The target is the ferredoxin subunit of anthranilate 1,2-dioxygenase from Blastopirellula.

Target sequence: MFVPLARREDLLPHEVLFRVCGEEWIGLYQLGGQVFAIDARCPHAGALLTRGEVCDGVLSCPIHHWRFRLSDGKYLDEDAPRHDLRMFPIRVVDGQIEVDLPEA

Starting antibody Fv, numbered sequentially along each chain: VH: EVKLQESGAELVKPGASVKLSCKASGYTFTDYTIDWVKQRPGQGLEWIGNIYPEDGYTNYNEKFKNKATLTVDTSSSTAYMQLSSLTSDDSAVYYCARTNDDLRGENFGTMDFWGQGTSVTVSS VL: DIVMTQSQKFMSTSVGDRVSITCKASQNISEVLSWYQQKPGKSPKPLIYWASKRFTGVPDRFTGSRSGTDFTLTISNVQSEDLADYFCEQGLKLPDTFGAGTKLELK

Modelled complex:
Amino acid sequence: MFVPLARREDLLPHEVLFRVCGEEWIGLYQLGGQVFAIDARCPHAGALLTRGEVCDGVLSCPIHHWRFRLSDGKYLDEDAPRHDLRMFPIRVVDGQIEVDLPEA
Amino acid sequence: EVKLQESGAELVKPGASVKLSCKASGYTFTDYTIDWVKQRPGQGLEWIGNIYPEDGYTNYNEKFKNKATLTVDTSSSTAYMQLSSLTSDDSAVYYCARTNDDLRGENFGTMDFWGQGTSVTVSS
Amino acid sequence: DIVMTQSQKFMSTSVGDRVSITCKASQNISEVLSWYQQKPGKSPKPLIYWASKRFTGVPDRFTGSRSGTDFTLTISNVQSEDLADYFCEQGLKLPDTFGAGTKLELK
Repeated sequence: MFVPLARREDLLPHEVLFRVCGEEWIGLYQLGGQVFAIDARCPHAGALLTRGEVCDGVLSCPIHHWRFRLSDGKYLDEDAPRHDLRMFPIRVVDGQIEVDLPEA
Repeated sequence: EVKLQESGAELVKPGASVKLSCKASGYTFTDYTIDWVKQRPGQGLEWIGNIYPEDGYTNYNEKFKNKATLTVDTSSSTAYMQLSSLTSDDSAVYYCARTNDDLRGENFGTMDFWGQGTSVTVSS
Repeated sequence: DIVMTQSQKFMSTSVGDRVSITCKASQNISEVLSWYQQKPGKSPKPLIYWASKRFTGVPDRFTGSRSGTDFTLTISNVQSEDLADYFCEQGLKLPDTFGAGTKLELK
């Protein structure tokens, strides 16, 4: 179910927006003007990924340095799809970033 | 009982270096990050950086990246911060603090136990 | 860096009063905010995490709340032992940053 979580204009370059919706922790990022929504809890140990550095489209976990490609969540340190970061589908409708979240 | 015991007060000359220690007890040292915080008289708190004792990984505030070096000795459950090229601006109280590394909780970045602080005075 | 602003440097109150200490974040940080108490000559002590959750042993008269980027620490029924500096801290994005503090004084 698509839920409006933020206005597109509020997501500035090089910033992250963070939202809690039910039990979901959502990080909103932009890369090249395109918006991405991630599960903000690192799949390794649950670190808050908004505390991680983003460099060249790669998000690094601030604790154990697991690295994820921001555009699709791919875990980059080895070929291990079970470690991929969960991503949420998004759409921008009338200036709103809507995120497709599991229904409660 | 969780305790962080910091080293004693330091009186040092400009240009010198100092190494502060923070000995942890009462918990599994490698399960939590150690954060370092600077407090100058009449000024607020500044986060210097943290270190994850399990693998020695560090995060630094860019402001302190060329000033502070964080290390750990897991065999003695002790964290260290070395401050280099000291100036009068480095005169402050320095705290070590523990941050919960079991990160399924909601207290990210919250320092639950603090050392008593180490006073560093840089005299000209 | 995320700037945390505590606009009041000093607040005067009386025993038994209700006081509210405010902190404003320069961007939306959700609930990733902590409050600390620091008494003269002592190290900081955590009071509140996740904007509104009390640490173990913190009296019920301390409550935290959030409205957007505005955060409030409310002390009901102020006691003489509540004389301290109070700091907010955001934990959403490194570097962790603190407000400049609010000193609570009794009249």

All structures and binding effects here are computational predictions, not experimental measurements.

## Round 1

Is the heavy-chain D55N+D101Y variant a poorer binder than the starting design? Prediction: no, it is better, and becomes the baseline.

Both aspartates only graze target Ile63. Now Asn55 hydrogen-bonds to its backbone and Tyr101 packs against it, although heavy-chain Leu103 and Phe108 lose some contacts. Neutral side chains probably suit this hydrophobic spot better than charged ones.

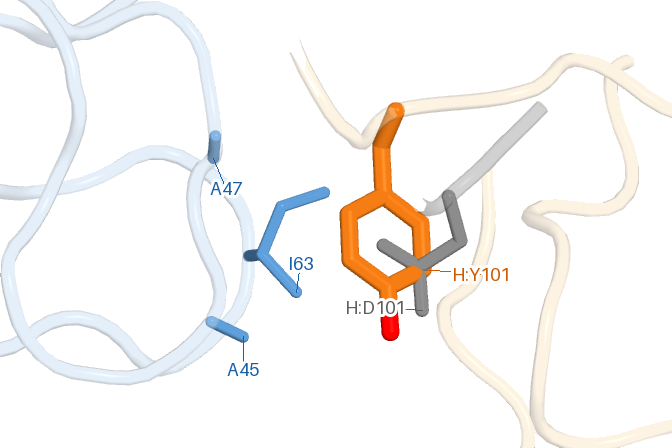
Heavy-chain D101Y near target Ala45, Ala47 and Ile63, with the old side chain overlaid on the new pose in gray, the new one in orange and the target in blue. The close-ups each come from a single predicted structure, whose polar contacts are dashed; the text counts only contacts that most of the models share.

## Round 2

Does heavy-chain R104E + light-chain L94W improve binding, or is it a liability? Prediction: it's a serious liability.

Glu104 turns a like-charge encounter with target Arg41 into a salt bridge, but gives up target Trp25. Trp94 keeps leucine's contact with target Arg51 and adds Pro62, while light-chain Leu92 loses its hold on target Thr50. The bulky ring may be displacing its own loop.

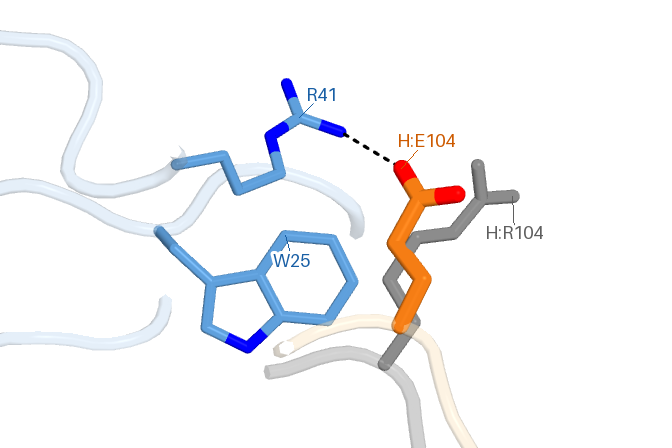
Heavy-chain R104E beside target Trp25 and Arg41.

## Round 3

Does heavy-chain Y52D+G109L retain less affinity than the baseline? Prediction: no, it holds more, and both mutations carry forward.

Where glycine made no steady contact, Leu109 rests against target Leu48 and Arg51. Heavy-chain Leu103 also regains target Gly46 and Ala47. These gains apparently outweigh the packing on target Ile63 and His64 that disappears with the Tyr52 ring.

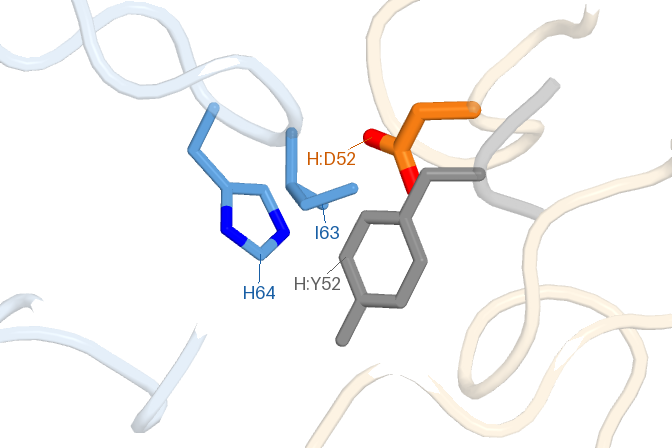
Heavy-chain Y52D beside target Ile63 and His64.

## Round 4

Is heavy-chain D102F + light-chain S30F a poorer binder than the baseline? Prediction: yes, far poorer.

In the baseline, Asp102 skims target Ala45 and Gly46, and Ser30 sits against target Phe18. The new rings may not fit, but the variant has no reliable modelled pose to show what happens.

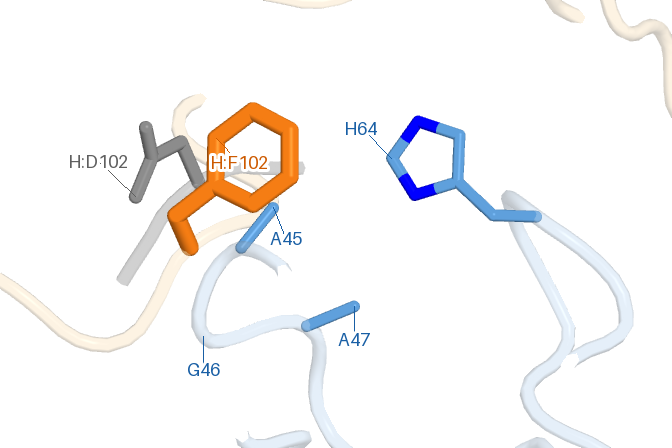
Heavy-chain D102F with target Ala45, Gly46, Ala47 and His64.

## Round 5

Does heavy-chain Y57S + light-chain G91Y+L92Q+K93T help binding or hurt it? Prediction: it hurts badly.

Ser57 trades packing on target His64 and His65 for a hydrogen bond to the Ile63 backbone. Gln92 likewise trades packing on target Phe18 and Thr50 for contact with Val16, which Thr93 largely releases. Tyr91 preserves the backbone bond to target Arg51. The new polar contacts seem a poor substitute for the lost packing.

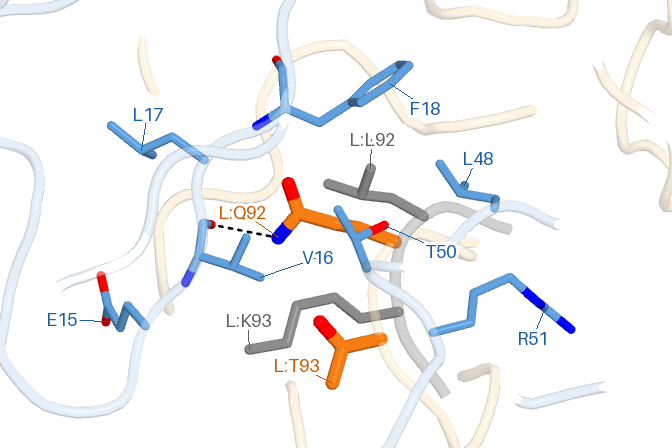
Light-chain L92Q+K93T with target residues including Val16, Phe18, Thr50 and Arg51.

## Round 6

Does heavy-chain Y57W+L103I+L109I + light-chain L94F retain less affinity than the baseline? Prediction: yes, much less.

Trp57 loses target His64, and both Ile109 and light-chain Val32 lose target Leu48. Ile103 exchanges target Ala47 for Phe18 and Arg41, while Phe94 adds target Pro62. Every replacement is hydrophobic, which suggests that shape matters too.

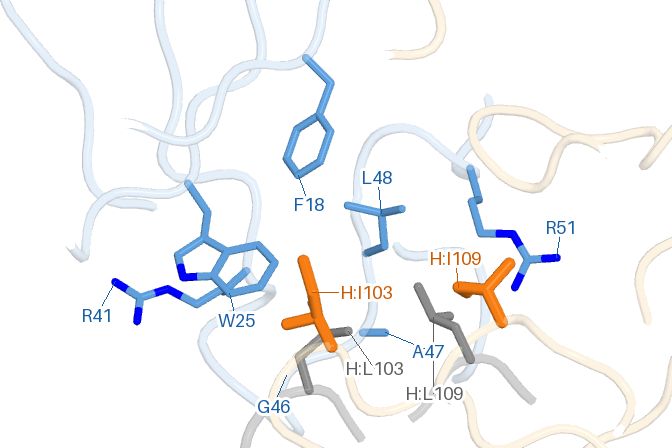
Heavy-chain L103I+L109I with target residues including Phe18, Trp25, Arg41, Leu48 and Arg51.

## Round 7

Is heavy-chain Y57L + light-chain L94D a poorer binder than the baseline? Prediction: yes, by a wide margin.

The mutations remove an aromatic ring from target His64 and His65 and a leucine from target Arg51. An acid near arginine sounds attractive, but no trustworthy pose emerges, so the new contacts are unknown.

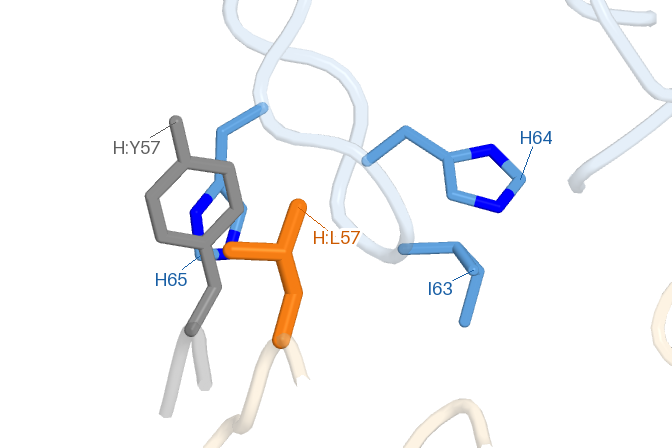
Heavy-chain Y57L with target Ile63, His64 and His65.

## Round 8

Does heavy-chain Y57S+R104D + light-chain L92E+D96S improve binding, or is it a liability? Prediction: it's a major liability.

Asp104 gains a salt bridge to target Arg41, but Ser96 forfeits the one to target Arg51. Ser57 loses target His64, Glu92 loses target Thr50, and heavy-chain Leu109 leaves target Leu48 and Arg51. The new bridge apparently cannot cover such widespread losses.

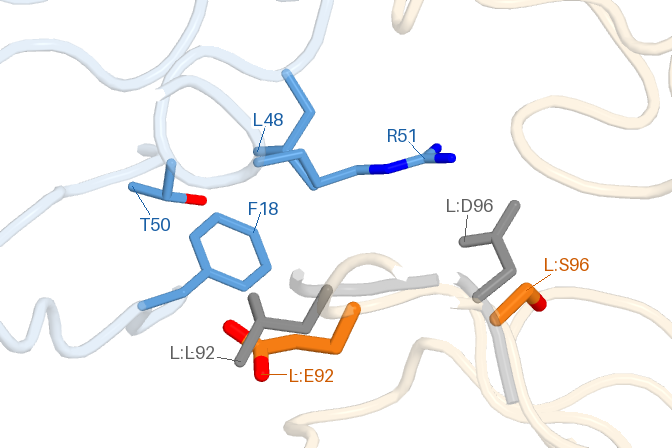
Light-chain L92E+D96S with target Phe18, Leu48, Thr50 and Arg51.

## Round 9

Does heavy-chain Y57H + light-chain D96P retain less affinity than the baseline? Prediction: yes, far less.

His57 keeps target His65 but not His64. Pro96 only brushes target Arg51 and cannot replace aspartate's salt bridge. That missing charge is a likely cost, and proline may also strain the loop.

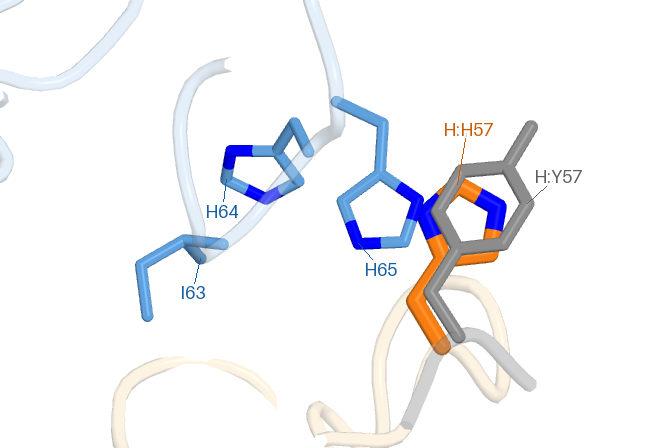
Heavy-chain Y57H with target Ile63, His64 and His65.

## Round 10

Is heavy-chain Y57W+R104T a poorer binder than the baseline? Prediction: yes, it is poorer.

Tyrosine spans target His64 and His65, whereas the larger Trp57 reaches only His65. Thr104 drops arginine's contacts with target Ala45 and Gly46, perhaps because it is too short. Either loss could be responsible.

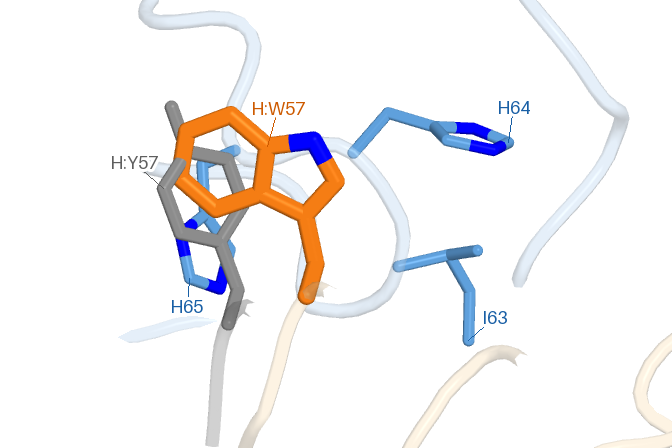
Heavy-chain Y57W with target Ile63, His64 and His65.

## Round 11

Does heavy-chain Y57K+Y101L strengthen binding or weaken it? Prediction: it weakens it.

Lys57 still lies along target His64 and His65, while Leu101 keeps target Ile63 but loses His64. Flat aromatic rings may fit these histidines better than aliphatic chains do, even when the partners stay the same.

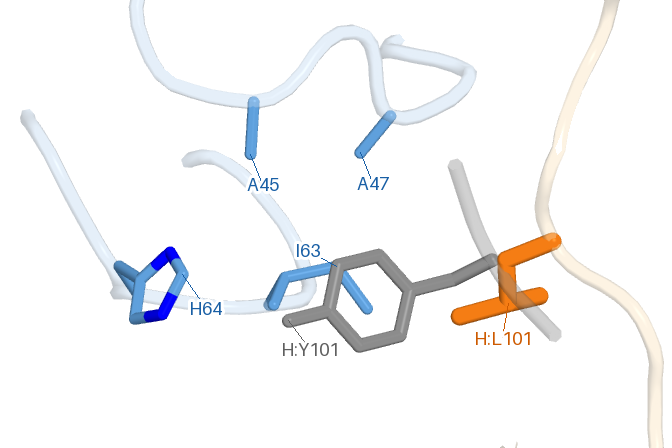
Heavy-chain Y101L with target Ala45, Ala47, Ile63 and His64.

## Round 12

Does heavy-chain I34M+D52F + light-chain S30A+L92V retain less affinity than the baseline? Prediction: no, it holds more, and becomes the new baseline.

Phe52 restores ring packing on target Ile63 and His64, which aspartate hardly reached. Ala30 keeps target Phe18 and adds Val20. Val92 shifts its packing from target Thr50 to Leu48, retaining Phe18 and the backbone bond to Thr50. Met34, like the isoleucine before it, makes no steady target contact. Better hydrophobic fit is a plausible explanation, though no single mutation can take the credit.

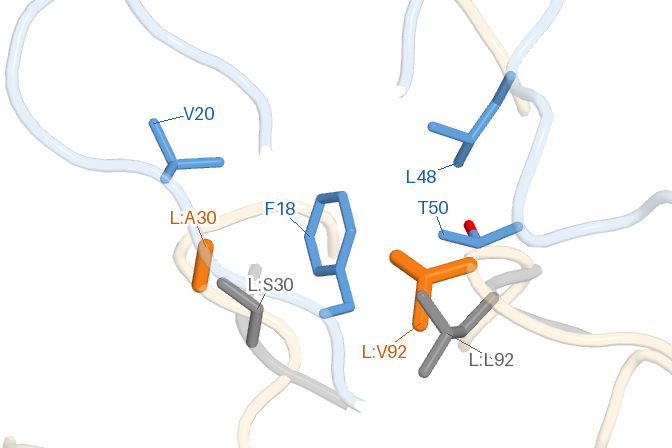
Light-chain S30A+L92V with target Phe18, Val20, Leu48 and Thr50.

## Round 13

Is heavy-chain E54D + light-chain G91I a poorer binder than the baseline? Prediction: yes, a poorer one.

Asp54 keeps glutamate's charge but loses its hydrogen bond to target His64, probably because it is one carbon shorter. Ile91 adds bulk while making only the backbone bond to target Arg51 that glycine already provides.

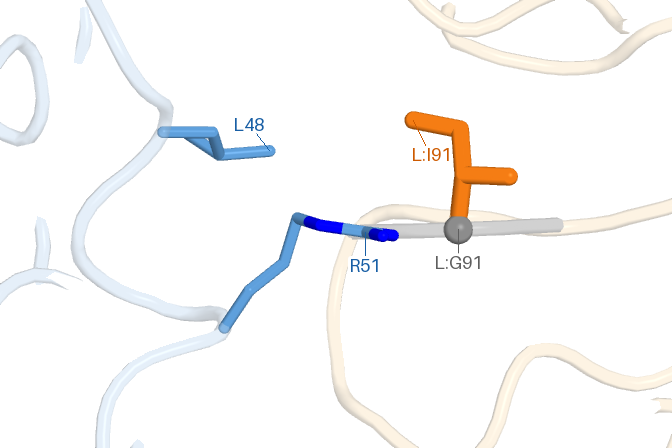
Light-chain G91I beside target Leu48 and Arg51.

## Round 14

Does heavy-chain D102T+L109F improve binding, or is it a liability? Prediction: it's a liability.

Thr102 turns a glancing contact into a hydrogen bond with the backbone of target Ala45. Phe109 touches target Leu48 and Arg51, where the current baseline's leucine touches only Arg51. These apparent gains do not explain the result.

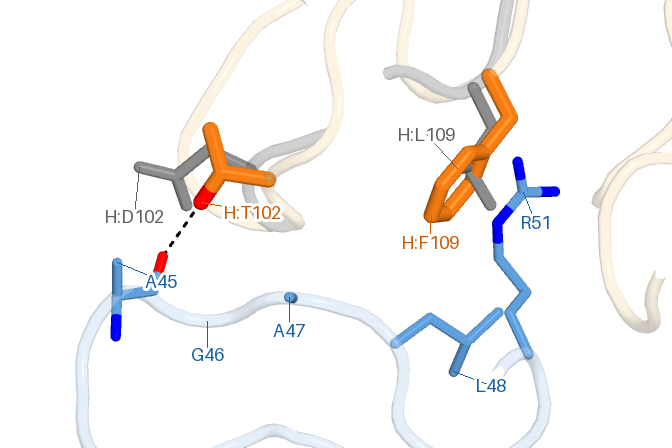
Heavy-chain D102T+L109F with target Ala45, Gly46, Ala47, Leu48 and Arg51.

## Round 15

Does heavy-chain F52V+F108V + light-chain Q27N+D96W retain less affinity than the baseline? Prediction: yes, a great deal less.

The variant strips rings from target Ile63, His64 and Trp25, and removes the acid paired with target Arg51. Light-chain Gln27 has little contact to lose. Removing several anchors is the likely problem, but the pose is too uncertain to describe new contacts.

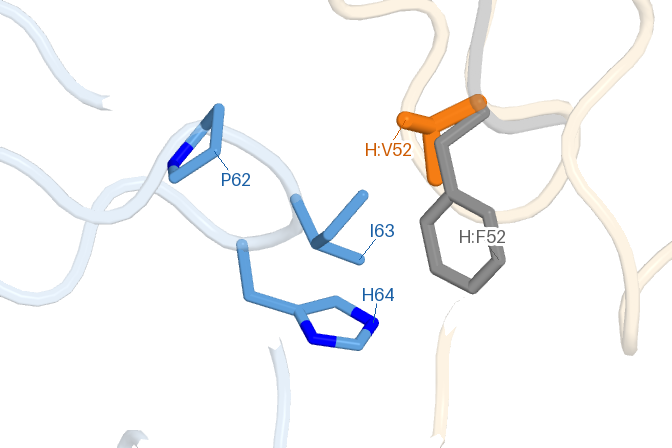
Heavy-chain F52V with target Pro62, Ile63 and His64.

## The resulting design

The round 12 design is the best overall and is predicted to bind far better than the start. It carries heavy-chain I34M+Y52F+D55N+D101Y+G109L and light-chain S30A+L92V.

Final sequence: VH: EVKLQESGAELVKPGASVKLSCKASGYTFTDYTMDWVKQRPGQGLEWIGNIFPENGYTNYNEKFKNKATLTVDTSSSTAYMQLSSLTSDDSAVYYCARTNYDLRGENFLTMDFWGQGTSVTVSS VL: DIVMTQSQKFMSTSVGDRVSITCKASQNIAEVLSWYQQKPGKSPKPLIYWASKRFTGVPDRFTGSRSGTDFTLTISNVQSEDLADYFCEQGVKLPDTFGAGTKLELK

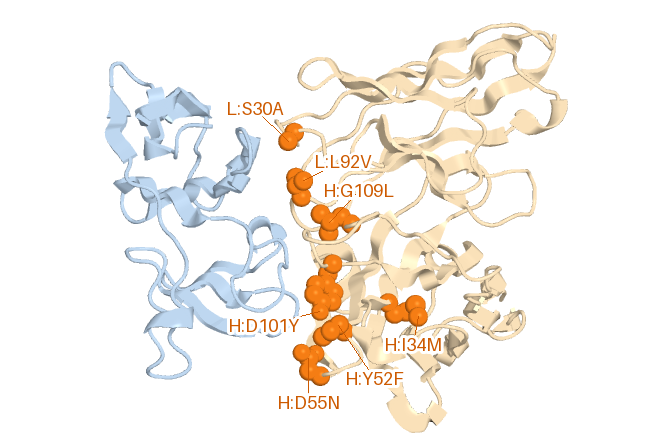
The final complex, with the target in pale blue, the binder in pale orange and side chains that differ from the start as orange spheres.

## What this target wants

Every round combines mutations, so preferences at single positions are inferences. Around target Ile63, His64 and His65, the predictions favor aromatic rings: heavy-chain Phe52, Tyr57 and Tyr101, supported by hydrogen bonds from heavy-chain Glu54, Asn55 and Asn59.

At target Arg51, they favor a salt bridge from light-chain Asp96, flanked by light-chain Leu94 and heavy-chain Leu109. Across the target's hydrophobic Phe18, Val20, Trp25 and Leu48, they favor compact light-chain Ala30, Val32 and Val92, alongside light-chain Trp50 and heavy-chain Leu103 and Phe108.

The predictions argue against replacing heavy-chain Tyr57 or light-chain Leu94 or Asp96, since every variant that does so fares worse. They also discourage bulk at light-chain positions 30 and 91, polar side chains at light-chain 92, and acids at heavy-chain 104, even when those form a salt bridge with target Arg41.